# A minibinder against Immunity MXAN-0049 protein domain-containing protein

The target is the Immunity MXAN-0049 protein domain-containing protein from Cystobacterineae.

Target sequence: MAYSYFTVSNSRDERAIQVHDLPDQVKHYYRLTDATPVGNLFPPSTVLSVHPRSGDMLTDFIDNSDAVLEVSANAREVLMAHGVGENAAEYLPFILHDKQGRVVKERYFVVNLLSSVACFDLAKSKYKTYPNKPGKIYGIRSIHLREDQIPPDAKLFRLAEYTRFIIIRSDLVEAIQKAGLTGLAVLPLGADVS

Starting binder sequence: REEKKKEVEKLIDQISDAMEDAFAEVDSDDEELKKLYRFIGRFKSRVRLLFNANPSSFTKSDVRDIFLELLGESEFGFLVSIFFSSPKLIEALS

Structure prediction before any mutation:
Amino acid sequence: MAYSYFTVSNSRDERAIQVHDLPDQVKHYYRLTDATPVGNLFPPSTVLSVHPRSGDMLTDFIDNSDAVLEVSANAREVLMAHGVGENAAEYLPFILHDKQGRVVKERYFVVNLLSSVACFDLAKSKYKTYPNKPGKIYGIRSIHLREDQIPPDAKLFRLAEYTRFIIIRSDLVEAIQKAGLTGLAVLPLGADVS
Amino acid sequence: REEKKKEVEKLIDQISDAMEDAFAEVDSDDEELKKLYRFIGRFKSRVRLLFNANPSSFTKSDVRDIFLELLGESEFGFLVSIFFSSPKLIEALS
Repeated sequence: MAYSYFTVSNSRDERAIQVHDLPDQVKHYYRLTDATPVGNLFPPSTVLSVHPRSGDMLTDFIDNSDAVLEVSANAREVLMAHGVGENAAEYLPFILHDKQGRVVKERYFVVNLLSSVACFDLAKSKYKTYPNKPGKIYGIRSIHLREDQIPPDAKLFRLAEYTRFIIIRSDLVEAIQKAGLTGLAVLPLGADVS
Repeated sequence: REEKKKEVEKLIDQISDAMEDAFAEVDSDDEELKKLYRFIGRFKSRVRLLFNANPSSFTKSDVRDIFLELLGESEFGFLVSIFFSSPKLIEALS
């Protein structure tokens, strides 16, 4: 079966909420982009707040500045049903406050992906290298993947060469769309990413 | 509005590229690199949010003000000397 792959991006929908930065009390927050378990280092009492300049519409995938998946309970259920179970991701509950500081009743989760896949195609992609950090890349302008390096069950994963990028497989995108979930935005591979 | 939005996105890209280029010239550890990307993400978000709220009044000086405000946070103070040693970044902000 042939699949397409996309990067996950912020929707940038002006009507939708965007959450503020992860708070200082979230210890080891950088593990959330490293495909590394955080467990109890992410307290379930963690509060994230809607940015005062964002829109008002609640979405199932929430825009943020941290390159982290933040999802509704409905999105969690779809992800778990389609191959992103507890062996593939930690689902870390948090409390969402609206612009007035009131608790949003819906349940929300950080999805901490536990898998990174080394599939970046250095020959086809546009990127820069650090002079002083062998093997590390930055300045990625386009992404091509070596699809033969992607495990056949990997539907949602971080790119090992640049873990801030999240890759999603086309069948999972379709499942999310069929479920009517809102706020997911994807970019096709080969396009400029920024 | 649409044309101005494209110009703002191009400016965000130019400044972000310049930040990464400036940082690539220094020796750093993994935590410092992650703080750089936290800074870049917050910078992009705040610029986009301000533009969306005030598209007709938005100017390049707003971008510079957001950049400087963010640099004032204690977590990011280590970036000051790195960023202001970069002619490319200074030009992009001017």

Every structure and binding effect described here is computed rather than measured.

## Helices 1 and 2

The starting design is our template, and the first variant gives it E20D, D21Q and L49Y. In helix 1, binder E20 rests on target Y138 and hydrogen-bonds to the G139 backbone, while binder D21 engages target K128 and Y138. In helix 2, binder L49 lies among target Q18, H51, R53 and S54.

Relative to the template, these substitutions make the predicted interaction far weaker. Binder D20 loses the backbone bond, Q21 only grazes target K128, and Y49 leaves target H51 while bonding to the backbone of R53 and S54. The shorter acid or the bulky ring may fit poorly, but their effects cannot be separated.

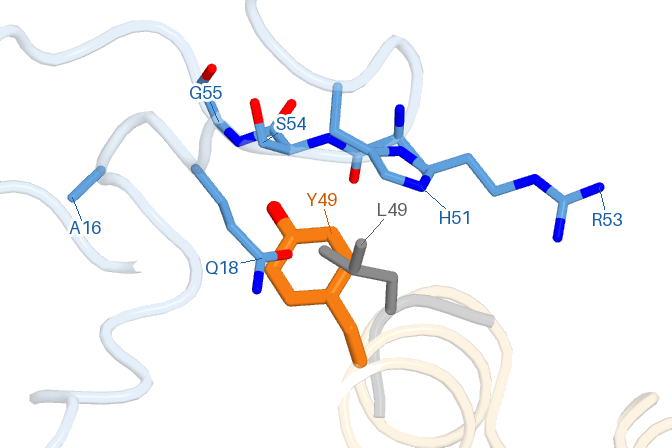
L49Y, with the old side chain in gray, the new one in orange, and target residues including Q18, H51, R53 and S54 in blue. Dashes in these pictures mark polar contacts in a single prediction; only those that persist from model to model count as bonds in the text.

The next variant pairs K34R with R46E. Binder K34 leans on target Y30 and forms a salt bridge with target D34, and binder R46 pairs with target D21.

The model suggests that the pair leaves affinity higher than before, and this variant becomes the template. Binder R34 keeps the lysine's partners. Binder E46 now hydrogen-bonds to target H51 and pairs with target R53, while binder R38 picks up target D21. The acid plausibly adds a charge pair without leaving the old partner unattended, though the arginine may contribute too.

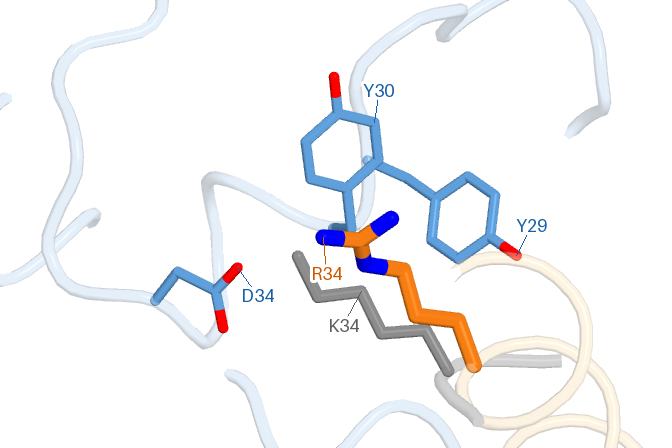
K34R beside target Y29, Y30 and D34.

## The connecting loop and the helices around it

Now take D27V, Y37K and E75I. Binder D27, in the loop after helix 1, hydrogen-bonds to target N132. Binder Y37 bonds to target Y130 and lies against R164, and binder E75, in helix 4, sits near the similarly charged target D24.

Probably, this set leaves the binder holding the target less tightly. Binder V27 touches target Y130 and K133, but the loop's hydrogen bonds to target N132 and K133 are gone. Binder K37 bonds to target Y162, and I75 has no lasting partner. The lost loop bonds, or a positive charge beside target R164, could account for the drop.

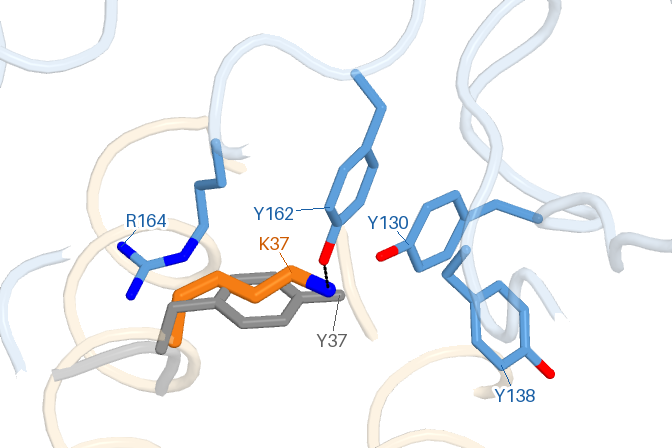
Y37K among target Y130, Y138, Y162 and R164.

D27N and S28V both fall in the loop, where binder D27 bonds to target N132 and binder S28 holds target K133 through both backbone and side chain.

Swapped into the template, they do not appreciably alter predicted binding, and neither is kept. Binder N27 only brushes target N132, while V28 retains the backbone bond. The two side-chain hydrogen bonds therefore look dispensable.

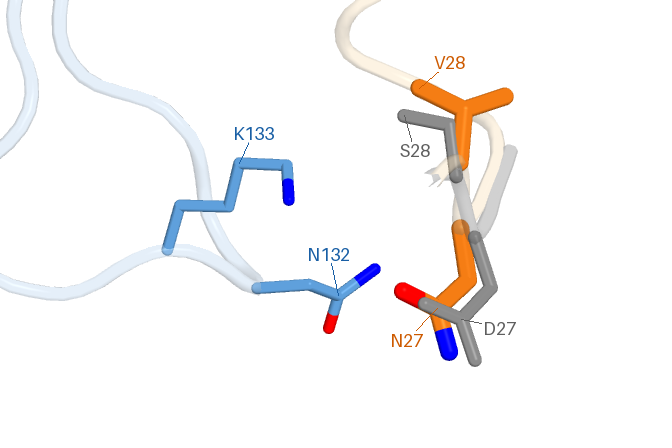
S28V and D27N next to target N132 and K133.

Consider A24T, D30Q and E46A. Binder A24 sits against target Y130 and Y138, binder D30 skims target K133 and K136, and binder E46 holds target H51 and R53.

The predicted call is reduced binding. Binder T24 keeps both tyrosines and Q30 stays marginal, but A46 has no stable contact, and the loop loses two hydrogen bonds. Removing the acid is a likely cost, although a branched residue at 24 might also disturb the adjoining loop.

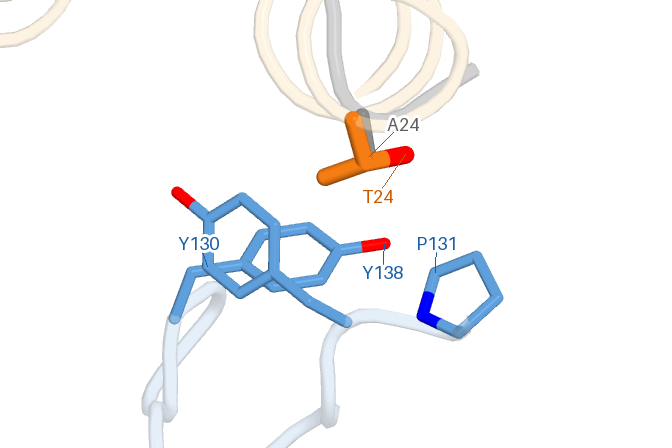
A24T against target Y130, P131 and Y138.

Another variant combines A24I, E46D and L49I. Binder A24 meets the two target tyrosines, E46 engages target H51 and R53, and binder L49 nestles against target H51, R53 and S54.

Compared with the template, the modelled interaction is weaker. Binder I24 adds target P131, yet the same two loop bonds disappear. Binder D46 keeps its bond to target H51 but loses the salt bridge, and I49 trades target S54 for Q18. Aspartate may be too short, but since both variants change 24 and 46 together, crowding at 24 is also a credible cause.

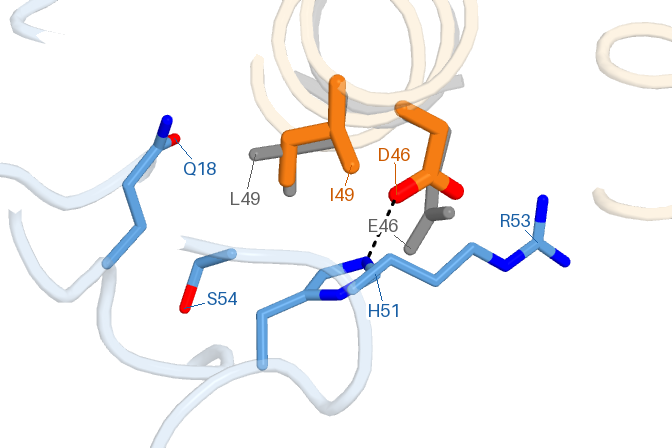
L49I and E46D with target Q18, H51, R53 and S54.

## Along helix 2 and back to the loop

L50I and E75Q alter a binder leucine that rests on target R53 and the glutamate near target D24.

The model puts affinity about where it was, so the template stands. Binder I50 still meets target R53, and Q75 makes no persistent contact. Removing the like-charge pairing brings no net benefit, perhaps because the repulsion is weak, or because binder R34 loses its salt bridge at the same time.

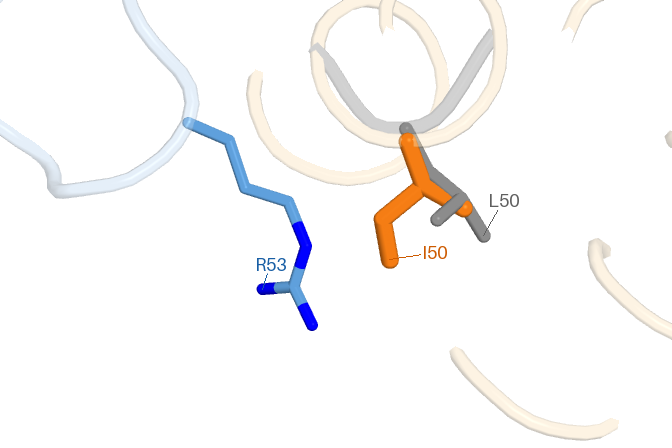
L50I beside target R53.

Next come R34M, K35E and N52S. Binder R34 contacts target Y30 and D34, binder K35 just reaches target Y29, and binder N52 lies on target E14.

The binder is expected to hold the target about as tightly, and the set is not retained. Binder M34 keeps target Y30 without the salt bridge, while E35 and S52 gain hydrogen bonds to target Y29 and E14, respectively. Either these offset the loss or the bridge is worth little.

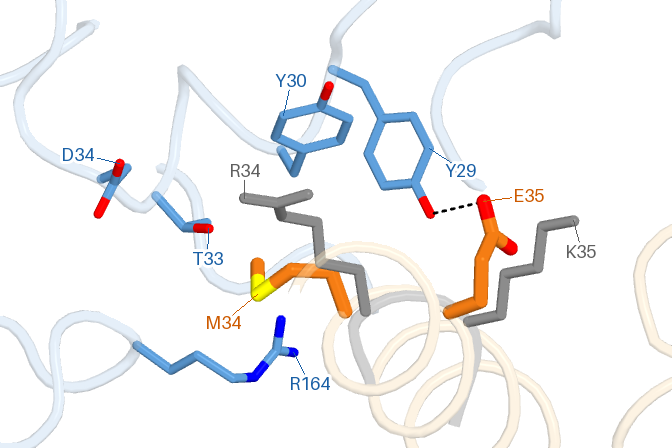
R34M and K35E near target Y29, Y30 and D34.

D27N returns, this time with D29K. In the template, binder D27 bonds to target N132 and binder D29 has only a glancing contact with target K133.

Introducing the pair leaves computed binding essentially unaltered, and the template stays. Binder N27 rests against target N132, and K29 remains at the fringe. Tolerance of a charge reversal suggests that position 29 mostly faces solvent.

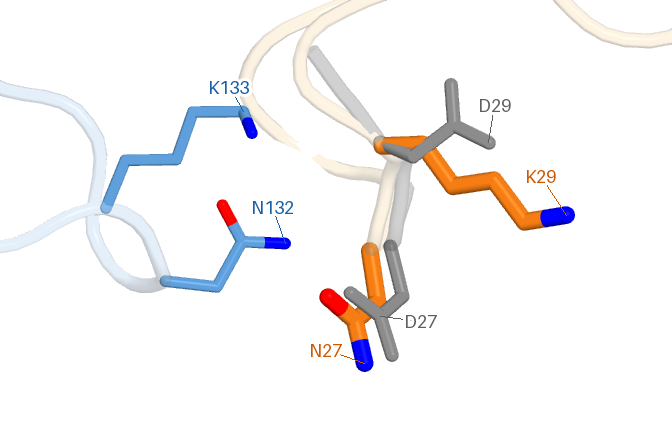
D27N and D29K by target N132 and K133.

Now look at K35L, R42E and L49Y. Binder K35 grazes target Y29, binder R42 forms a salt bridge with target D21, and binder L49 sits on target H51, R53 and S54.

Here the prediction is reduced binding. Binder L35 has no lasting contact, and E42 leaves target D21, merely skimming S65. Binder Y49 keeps the leucine's neighbours and bonds to target Q18. Turning a complementary charge into a like one is a plausible cause, though every variant that replaces L49 also falls back.

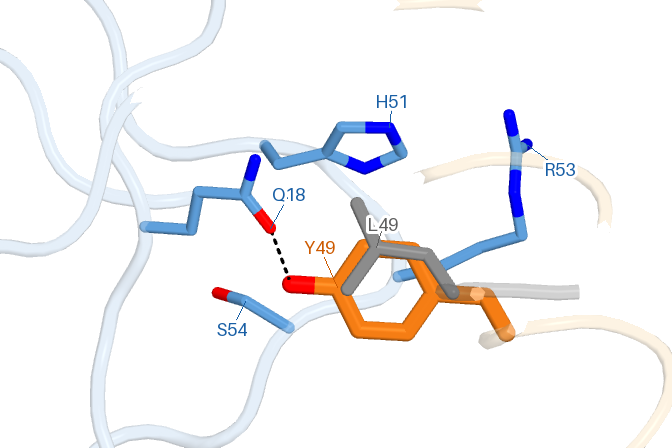
L49Y among target Q18, H51, R53 and S54.

The next set is D21Q, D29S and R34H. Binder D21 pairs with target K128 and bonds to Y138, binder D29 brushes target K133, and binder R34 engages target Y30 and D34.

Against the template, the predicted interaction is neither clearly stronger nor weaker, and nothing is carried forward. Binder Q21 and S29 make only faint contacts, while H34 stays on target Y30 and hydrogen-bonds to target D34. Since D21Q is tolerated here, the first variant's large loss more likely involves E20D or L49Y.

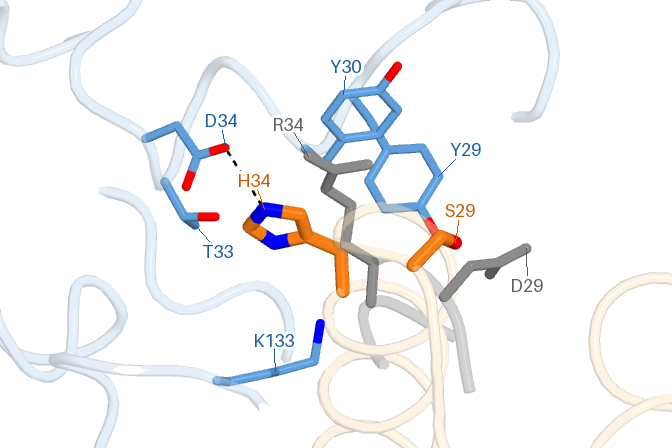
R34H and D29S with target Y29, Y30, D34 and K133.

D21W and S28W put tryptophans where binder D21 engages target K128 and Y138 and where binder S28 bonds twice to target K133.

The model suggests that affinity stays roughly level, so the template is unchanged. Binder W21 hardly reaches target Y138. Binder W28 spreads over target Y130, K133 and K136 and keeps its backbone bond, but binder L33 and Y37 lose their hold on target Y130. The new packing may simply replace the old.

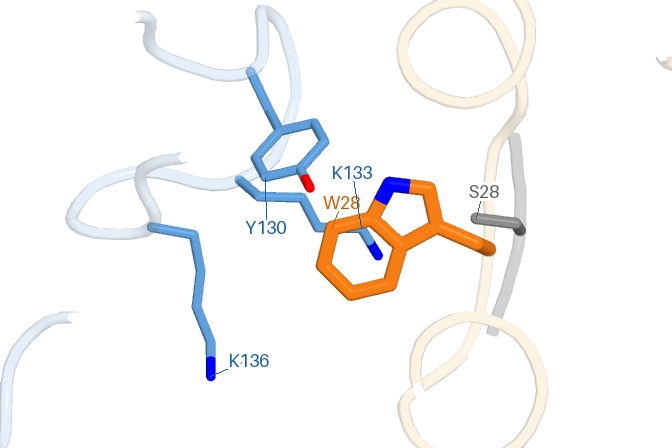
S28W against target Y130, K133 and K136.

## The ends and middle of helix 2

D30E, S45Q and A53Q span helix 2. Binder D30 only skims target K133 and K136, binder S45 hydrogen-bonds to target Q18, and binder A53 has no regular partner.

This variant is predicted to bind more tightly, and it becomes the template. Binder E30 forms a salt bridge with target K136. Binder Q45 keeps target Q18, bonds to the backbone of target V19 and touches S65, while binder Q53 lies along target R53 and bonds to it. Longer polar side chains seem to reach partners the short ones miss, though no single substitution can take the credit.

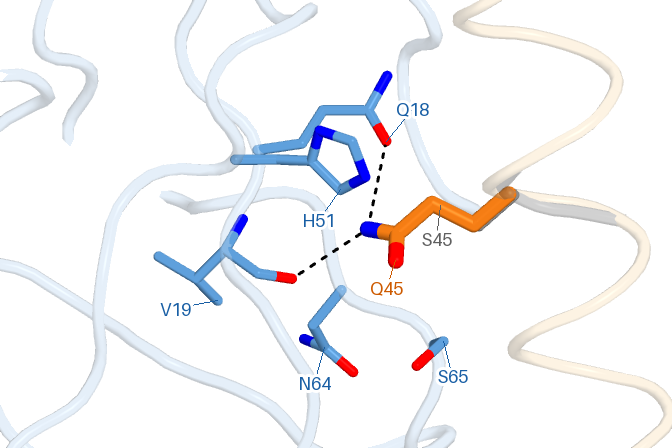
S45Q among target Q18, V19, H51, N64 and S65.

Into this template go Y37F, F67L and E75K. Binder Y37 now rests only on target R164, binder F67 in helix 3 has no stable target contact, and binder E75 remains near target D24.

Swapped in together, they do not noticeably change predicted binding and are not kept. Binder F37 preserves the packing, so the hydroxyl appears unnecessary, and L67 stays out of contact. Binder K75 and R38 both pair with target D24, while binder R34 loses its bridge. The contacts do not clearly explain why the added charge pairs bring no gain.

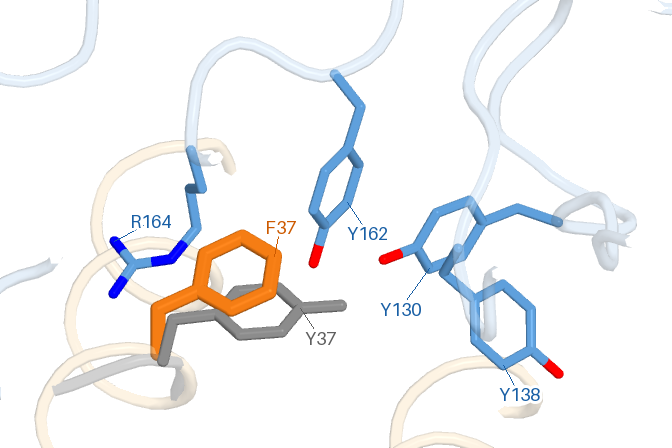
Y37F beside target Y130, Y138, Y162 and R164.

Consider also D13N, Y37M and R38G. Binder D13 pairs with target R141, and binder Y37 lies on target R164. Binder R38 forms a salt bridge with target D21, bonds to the L22 backbone and leans on Y29.

The predicted call is no real effect, and the template stands. Binder N13 touches target S194, M37 keeps target R164, and G38 loses all of the arginine's contacts. The contacts do not explain why so much can be removed at so little cost, a reminder that a well-connected side chain need not be essential.

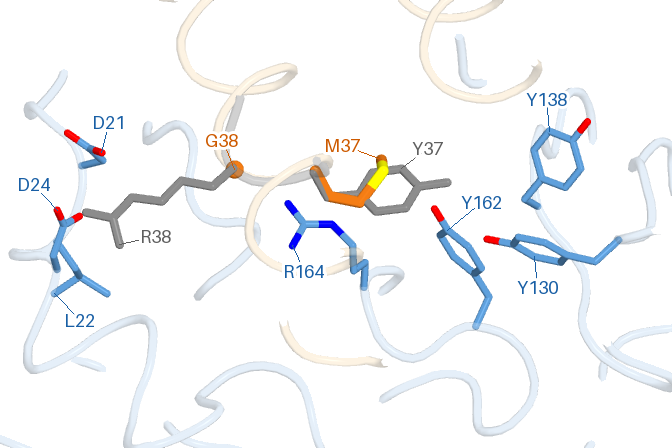
Y37M and R38G with target D21, L22, D24, Y130 and R164.

## The whole interface

The best design carries D30E, K34R, S45Q, R46E and A53Q, and is predicted to bind far better than the starting design.

Final binder sequence: REEKKKEVEKLIDQISDAMEDAFAEVDSDEEELRKLYRFIGRFKQEVRLLFNQNPSSFTKSDVRDIFLELLGESEFGFLVSIFFSSPKLIEALS

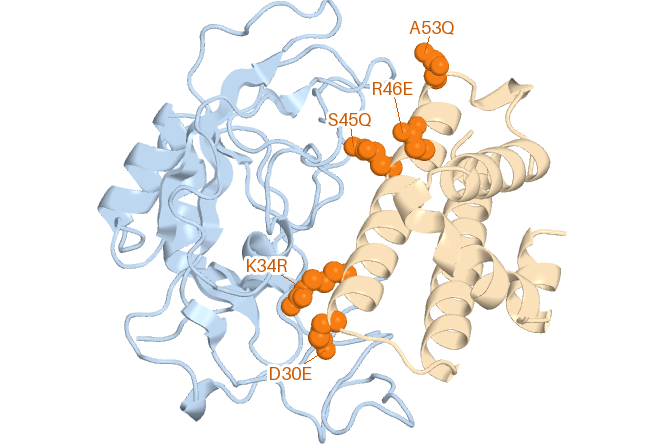
The final complex, with the target in pale blue, the binder in pale orange and the side chains that differ from the start as orange spheres.

The predictions favor long polar side chains along binder helix 2: glutamate at 30 for target K136, glutamine at 45 for target Q18 and V19, glutamate at 46 for target H51 and R53, and glutamine at 53 for that same arginine. They also favor keeping binder R42 opposite target D21 and leucine at 49. In helix 1, the best design retains E20 and a small A24 against the target's tyrosines, with further acids facing target R12, K128 and R141. All of these preferences are inferred from grouped substitutions.

Binder position 34 accepts several side chains that can lie on target Y30, and position 37 accepts tyrosine, phenylalanine or methionine against target R164. The loop tolerates varied side chains in the variants that keep its backbone bond to target K133, and binder positions 21, 38 and 75 appear permissive. The changes to avoid, each seen only in variants with weaker predicted binding, are chiefly shortening the binder's glutamates at 20 or 46, enlarging 24, placing valine at 27 or lysine at 37, reversing the charge at 42, and putting tyrosine or isoleucine at 49.